Nanobody mutations against a NifU-like domain from Desulfomicrobium

The target is a NifU-like N-terminal domain-containing protein from Desulfomicrobium, and the sequence used here may be one domain of it.

Target sequence: MSLSLEDLELRAFDPPHLGMPGWACQAGRWEDCGRFVEIFVAVRDGRIIDVGFLTNIPGDGLVCASAYCDEVLQKTVEEAQALREQDILALFPSPKREDAALQDILRICVDAGVRSITACSPEP

The binder is a 113-residue nanobody, starting from this sequence: QVQLQESGGGLVQPGGSLRLSCAASGTGANLLYAGWYRQAPGKERELVASIMLGDYTLYAESVEGRFTISRDNVKNTLYLQMNSLKPEDTAMYYCRDRSSNSWGQGTQVTVSS

Folding the sequences together gives this model.
């Protein structure tokens, strides 16, 4: 589902999924130069049933992490691990879709998310 | 479990000031990602002000310049200083801790002549 500019303003102001889920396994964390993104997933029967995030990156960090959480919620582990930052970026309106800095933050969110999903879905 | 208790509401004339407090207690009560919401009769609850790690603050356009959110980590208390109050600010005000997704019971603010 594509995101309107109004949706992006809401996510920068009062983002869905900010916080920890009621129960989750391991956080996936990206950290560099004092900035971080943490993604939390709850997995049941190979499907992501709840998500959350914490970050100290305001603005685009809140927007991107919230959008990532929306996109992985209800997906299977395999579908979520296949998700790339360009798949999420394609949901954004122009000119955000062409914003290289926003694409970089989305990649960070995907990396953190994959780390969480991998930790929550160990191989047999 | 986190518990949040708001106080400081009341009846005030337009142009007046109030200071709301939200005391947090219980395991995990840290207010690192916290905010004040309000709900006027017949309207949906809306975010008024929030504060996150690094003391980054955000305000709704309708209150920017008039309201100030702050946090006292020693007392584990969130504050909302409300100045230049308008009748449109009349609402039940709620404190929220985003990390635990906990809500207070609310404190009423009424701005009228």

The site spans the target's Ala12, Phe13 and Leu62 in helices, Phe36, Leu54 and Thr55 in strands, and the loop residues Asp14, Pro15, Leu18 to Met20 and Asn56 to Pro58. Numbering runs sequentially along each chain and follows no antibody scheme. All structures and changes in binding described here are computed predictions, not experimental observations. Each design is made from, and compared with, the best one so far, called the baseline.

R98Y changes the binder's Arg98 in CDR3, which forms a salt bridge with the target's Asp14, hydrogen-bonds to the Pro15 backbone and rests against Leu18. The variant is predicted to bind less tightly than the baseline, so Arg98 stays. Tyrosine keeps the Leu18 contact and gains a backbone-to-backbone hydrogen bond with the target's Met20, but loses the links to Asp14 and Pro15. The binder's Tyr37 also lets go of Asp14, and its Tyr33 of Leu18. Leaving the acidic Asp14 without its partners probably costs more than the new bond returns.

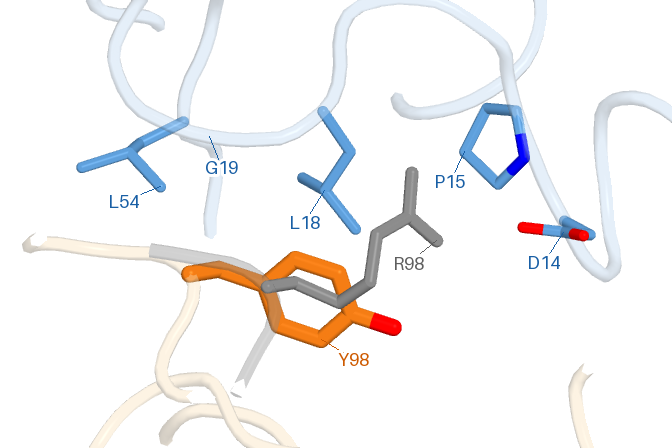
R98Y beside the target's Asp14, Pro15 and Leu18, with the old side chain in gray, the new one in orange and target residues in blue. Only one of the repeated predictions is pictured each time, with dashes for its possible hydrogen bonds; some don't hold up in repeat predictions, and the text doesn't count them.

Y56I replaces the binder's Tyr56, a CDR2 residue lying against the target's Pro58. In the predictions it falls far below the baseline and is dropped. Isoleucine still touches Pro58, but the backbone hydrogen bond between the binder's Ser99 and the target's Met20 disappears. Aromatic faces stack well on proline rings, and a branched aliphatic group may be a poor substitute.

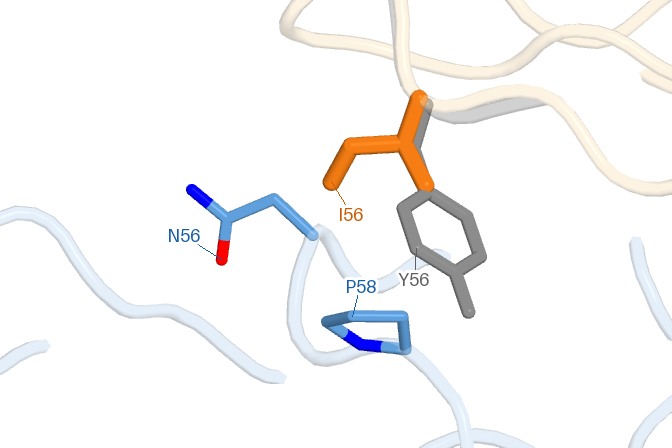
Y56I with the target's Asn56 and Pro58.

R98M puts methionine in place of the CDR3 arginine that meets the target's Asp14, Pro15 and Leu18. Carrying it, the nanobody is expected to be a much weaker binder than the baseline, which stands. The model cannot place this variant reliably, so its contacts are unknown. Methionine is long and flexible but uncharged, and its result, like tyrosine's, suggests that positive charge matters near Asp14.

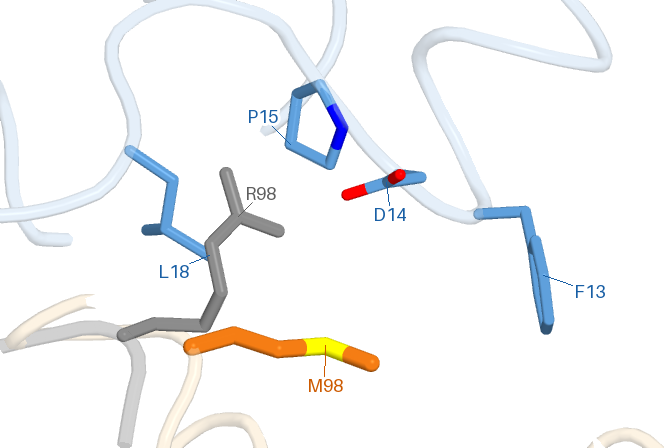
R98M with the target's Phe13, Asp14, Pro15 and Leu18.

S100R lengthens the binder's Ser100, a CDR3 residue with no consistent target contact. The design is predicted to outperform the baseline and takes its place. Arg100 reaches the target's Met20, while elsewhere the binder gives up Tyr33's contact with Leu18, Tyr37's packing against Asp14 and Arg98's hydrogen bond to Pro15. Extra cover for the methionine may help, but this trade of contacts does not clearly explain the gain.

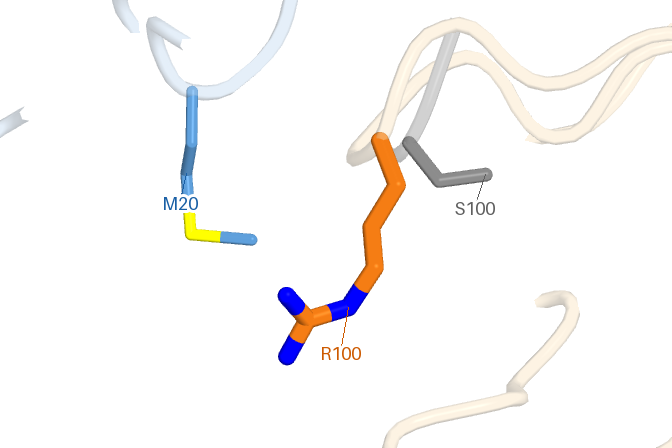
S100R with the target's Met20.

R98K/R100Y alters two CDR3 residues: Arg98, on the target's Asp14 and Leu18, and Arg100, on Met20. The modelled interaction matches that of the baseline, and neither mutation is kept. Lys98 touches Leu18 without forming the salt bridge, and Tyr100 takes over the Met20 contact. The binder's Tyr37 packs against Asp14 again, and its Met52 reaches the target's Pro58. Positive charge at 98 may be enough without a direct salt bridge, although the paired mutations could be offsetting each other.

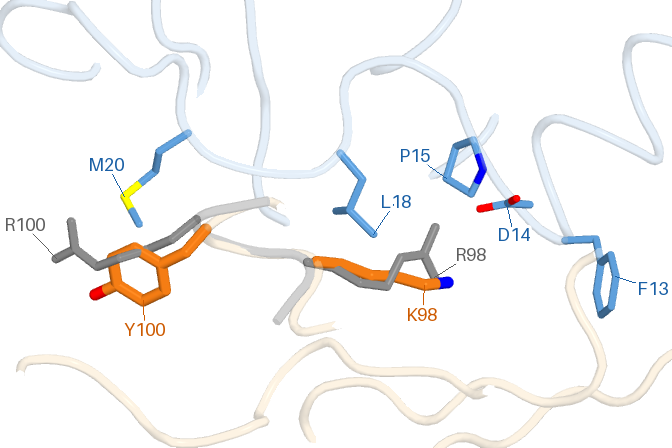
R98K/R100Y with the target's Asp14, Leu18 and Met20.

L58Q makes a polar residue of the binder's Leu58, which sits in CDR2 against the target's Phe13. This variant is predicted to bind more tightly and becomes the baseline, now S100R/L58Q. Gln58 preserves the Phe13 contact and adds a hydrogen bond to the backbone of the target's Ala12, while the binder's Met52 picks up Pro58. Glutamine probably suits this spot because its methylene groups can lie against the ring while its amide reaches a backbone group that leucine cannot bond with.

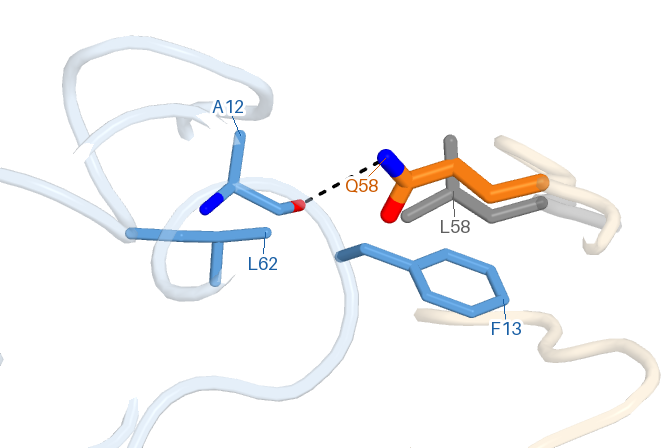
L58Q with the target's Ala12, Phe13 and Leu62.

Y33E swaps out the binder's Tyr33 in CDR1, which packs against the target's Leu54 and Thr55 and hydrogen-bonds to the Thr55 backbone. Its predicted standing is far below the baseline, so the tyrosine remains. No dependable binding arrangement emerges. Glutamate removes the ring and would bring a charge up against a leucine, a likely mismatch for this stretch of strand.

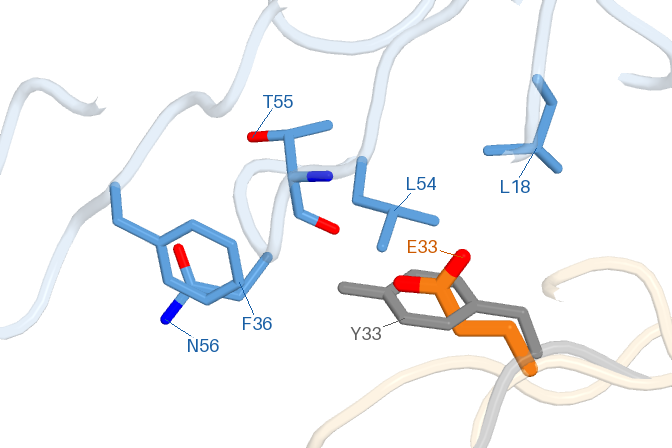
Y33E, laid onto the earlier design's pose, with the target's Leu18, Leu54 and Thr55.

R100S restores the original serine in place of the binder's Arg100, which leans on the target's Met20. By prediction, the result binds no differently from the baseline, and Arg100 is retained. Serine makes no lasting contact, but the three interactions of the binder's Tyr33, Tyr37 and Arg98 that S100R displaced all return. With Gln58 present, the two arrangements seem about equivalent, so the earlier benefit of arginine may depend on the rest of the binder.

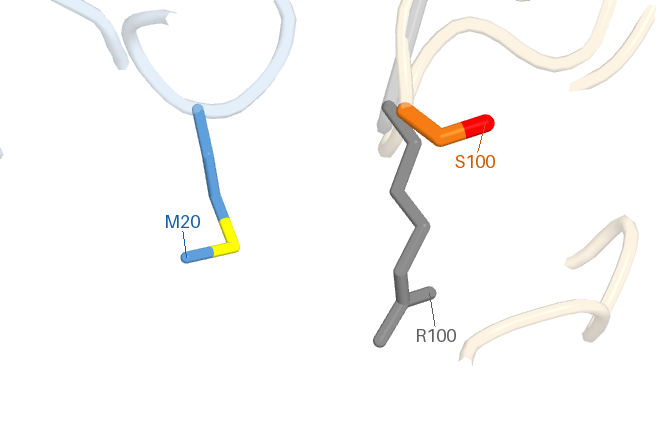
R100S with the target's Met20.

Y56V puts a small branched side chain where the binder's Tyr56 meets the target's Pro58. It is predicted to underperform the baseline and is set aside. Valine still touches the proline, as isoleucine does, so contact alone is evidently not enough. Both results fit a preference for a broad, flat ring, though the contacts do not explain why isoleucine, tried on an earlier baseline, costs more.

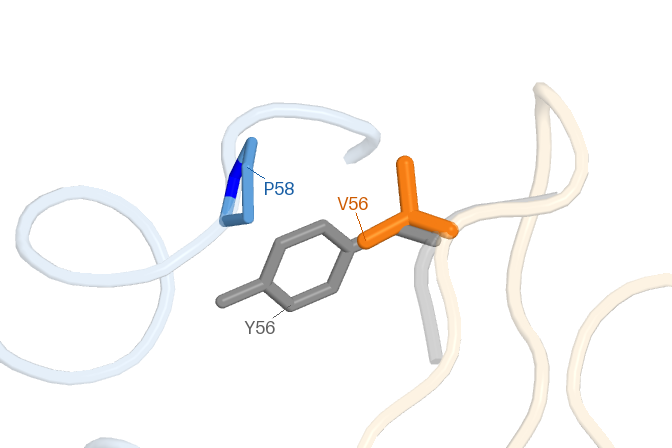
Y56V with the target's Pro58.

L53I/Y56F changes two CDR2 residues: Leu53, which in this baseline touches the target's Phe36 and Asn56, and Tyr56, on Pro58. The computed interaction is stronger than the baseline's, and both mutations are carried forward alongside S100R/L58Q. Ile53 and Phe56 keep the same partners as the residues they replace. The ring at 56 evidently can do without its hydroxyl, and a closer hydrophobic fit is plausible at either position. The contacts do not show the source of the gain, and neither mutation can be credited alone.

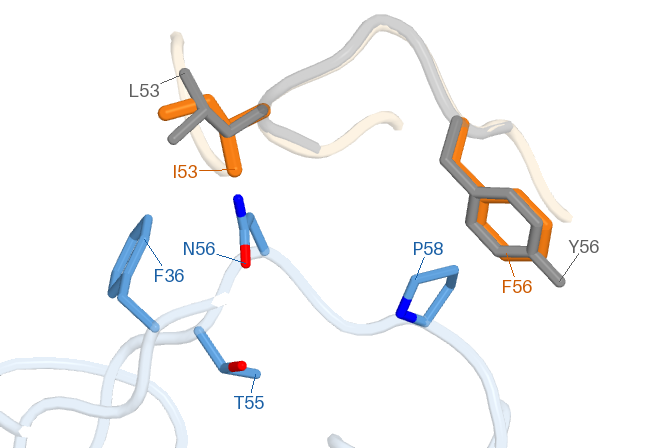
L53I/Y56F with the target's Phe36, Asn56 and Pro58.

S50D introduces an acid at the binder's Ser50, a CDR2 residue that has no regular contact with the target. The variant is predicted to bind far less tightly than the baseline and is discarded. Its position on the target becomes uncertain. The target's Phe13 and Leu18 are nearby, so a carboxylate here may be shut away from water among nonpolar groups. A residue can be constrained even when it touches nothing on the target.

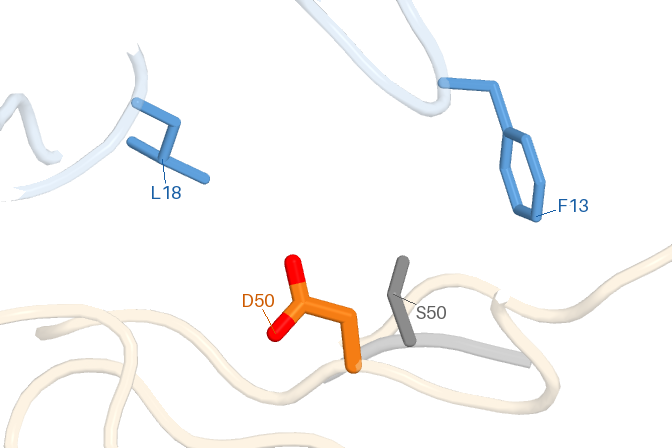
S50D with the target's Phe13 and Leu18.

Y33F removes just the hydroxyl from the binder's Tyr33, which lies on the target's Leu54 and Thr55 and bonds to the Thr55 backbone. It ranks below the baseline in predicted binding, and Tyr33 stays. Phenylalanine keeps the packing but loses the hydrogen bond, and the binder's Met52 slips off the target's Pro58. Taken with the larger loss from glutamate, this suggests that both the ring and the hydroxyl contribute.

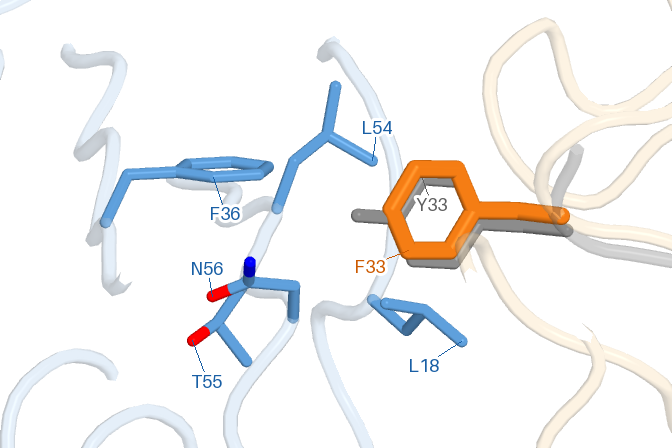
Y33F with the target's Leu54, Thr55 and Asn56.

G54E adds a side chain at the binder's Gly54 in CDR2, which makes no persistent target contact. The nanobody is expected to bind about as well as the baseline, and the mutation is not adopted. Glu54 forms a salt bridge with the target's Arg35 and a hydrogen bond with its Asn56. These may only repay the cost of stripping water from the charged groups and giving up glycine's backbone freedom.

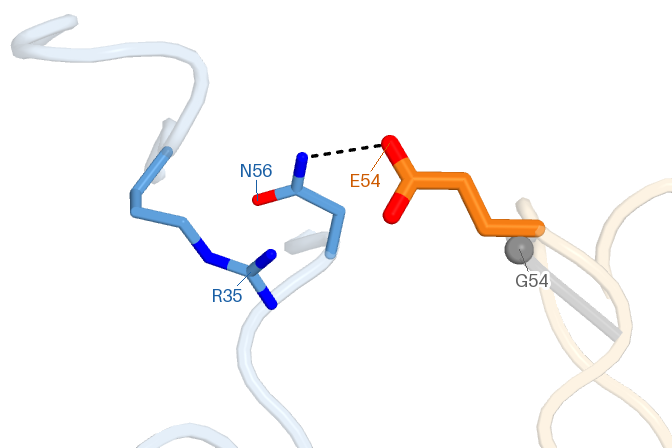
G54E with the target's Arg35 and Asn56.

S99R enlarges the binder's Ser99 in CDR3, whose backbone hydrogen-bonds to that of the target's Met20. In the model it performs like the baseline, which keeps its serine. Arginine preserves that bond and adds packing against the target's Met20 and Leu54. The position probably works mainly through its backbone, with any new packing offset by the cost of ordering a long side chain.

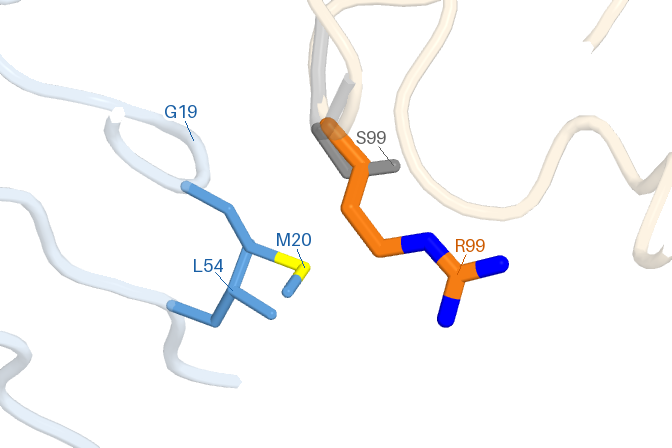
S99R with the target's Gly19, Met20 and Leu54.

R100Q shortens and neutralizes the binder's Arg100, which rests on the target's Met20. The predicted interaction is on a par with the baseline's, so arginine stays. Glutamine only grazes Met20. As with the return to serine, this suggests that neither the charge nor that contact is essential once Gln58 is in place.

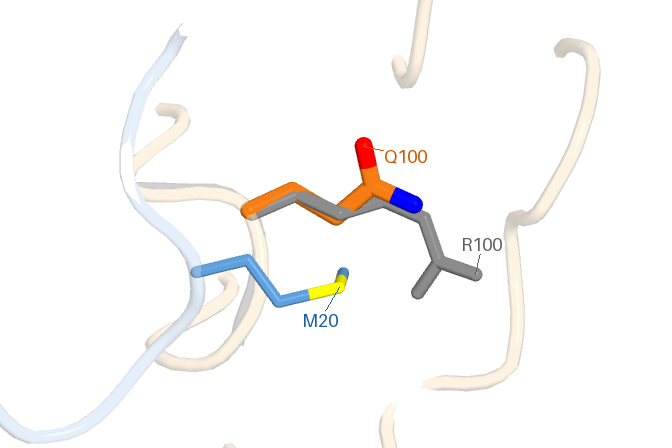
R100Q with the target's Met20.

M52L replaces the binder's Met52, a CDR2 residue spanning the target's Asn56, Pro58 and Leu62. The variant is predicted to bind as well as the baseline and is not taken up. Leucine holds on to Leu62 alone. That hydrophobic contact may be the one that matters, with methionine's longer reach adding little.

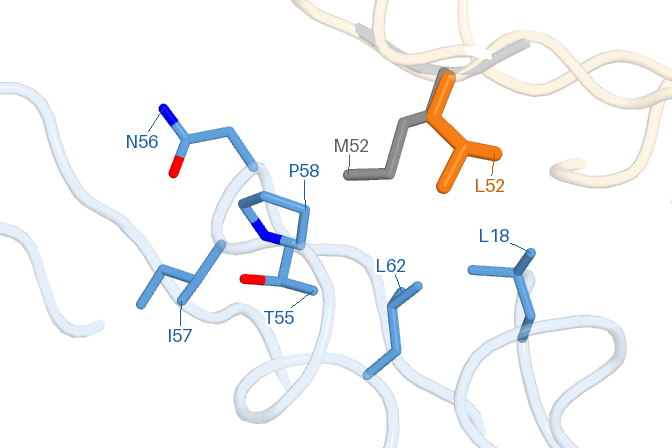
M52L with the target's Asn56, Pro58 and Leu62.

The best design overall is L53I/Y56F/L58Q/S100R. It is predicted to bind far better than the starting nanobody, and its interface is modelled with confidence.

Final sequence: QVQLQESGGGLVQPGGSLRLSCAASGTGANLLYAGWYRQAPGKERELVASIMIGDFTQYAESVEGRFTISRDNVKNTLYLQMNSLKPEDTAMYYCRDRSRNSWGQGTQVTVSS

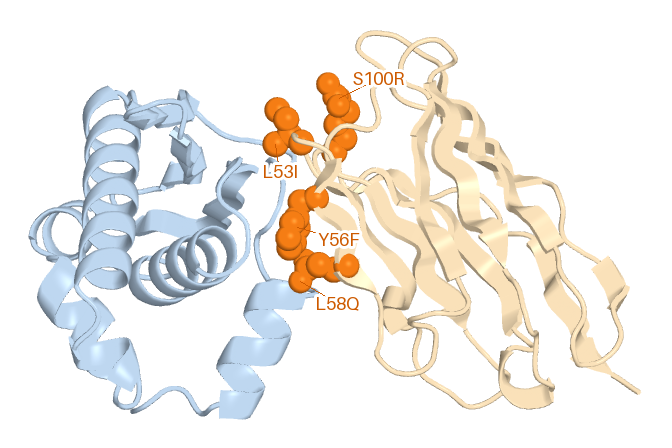
The whole final complex, with the target in pale blue, the binder in pale orange and the side chains that differ from the start as orange spheres.

For this target, the predictions favor a binder with tyrosine at 33, supplying both a ring against the target's Leu54 and Thr55 and a hydrogen bond to the Thr55 backbone. They favor a positive residue at 98 near the target's Asp14, with arginine the best supported, an aromatic ring at 56 over Pro58, and glutamine at 58 to cover Phe13 while bonding to the Ala12 backbone. Hydrophobic residues at 52 and 53 meet the target's Leu62 and Phe36, with isoleucine at 53 tested only alongside Phe56. The binder's framework residues Tyr37, Leu47 and Ala60 also contact the target's Phe13 or Asp14, but are never varied.

Binder positions 54, 99 and 100 look more tolerant, and extra contacts there do not reliably improve predicted binding. The predictions argue against acids at 33 or 50, removal of the Tyr33 hydroxyl, uncharged replacements at 98 and branched aliphatic side chains at 56.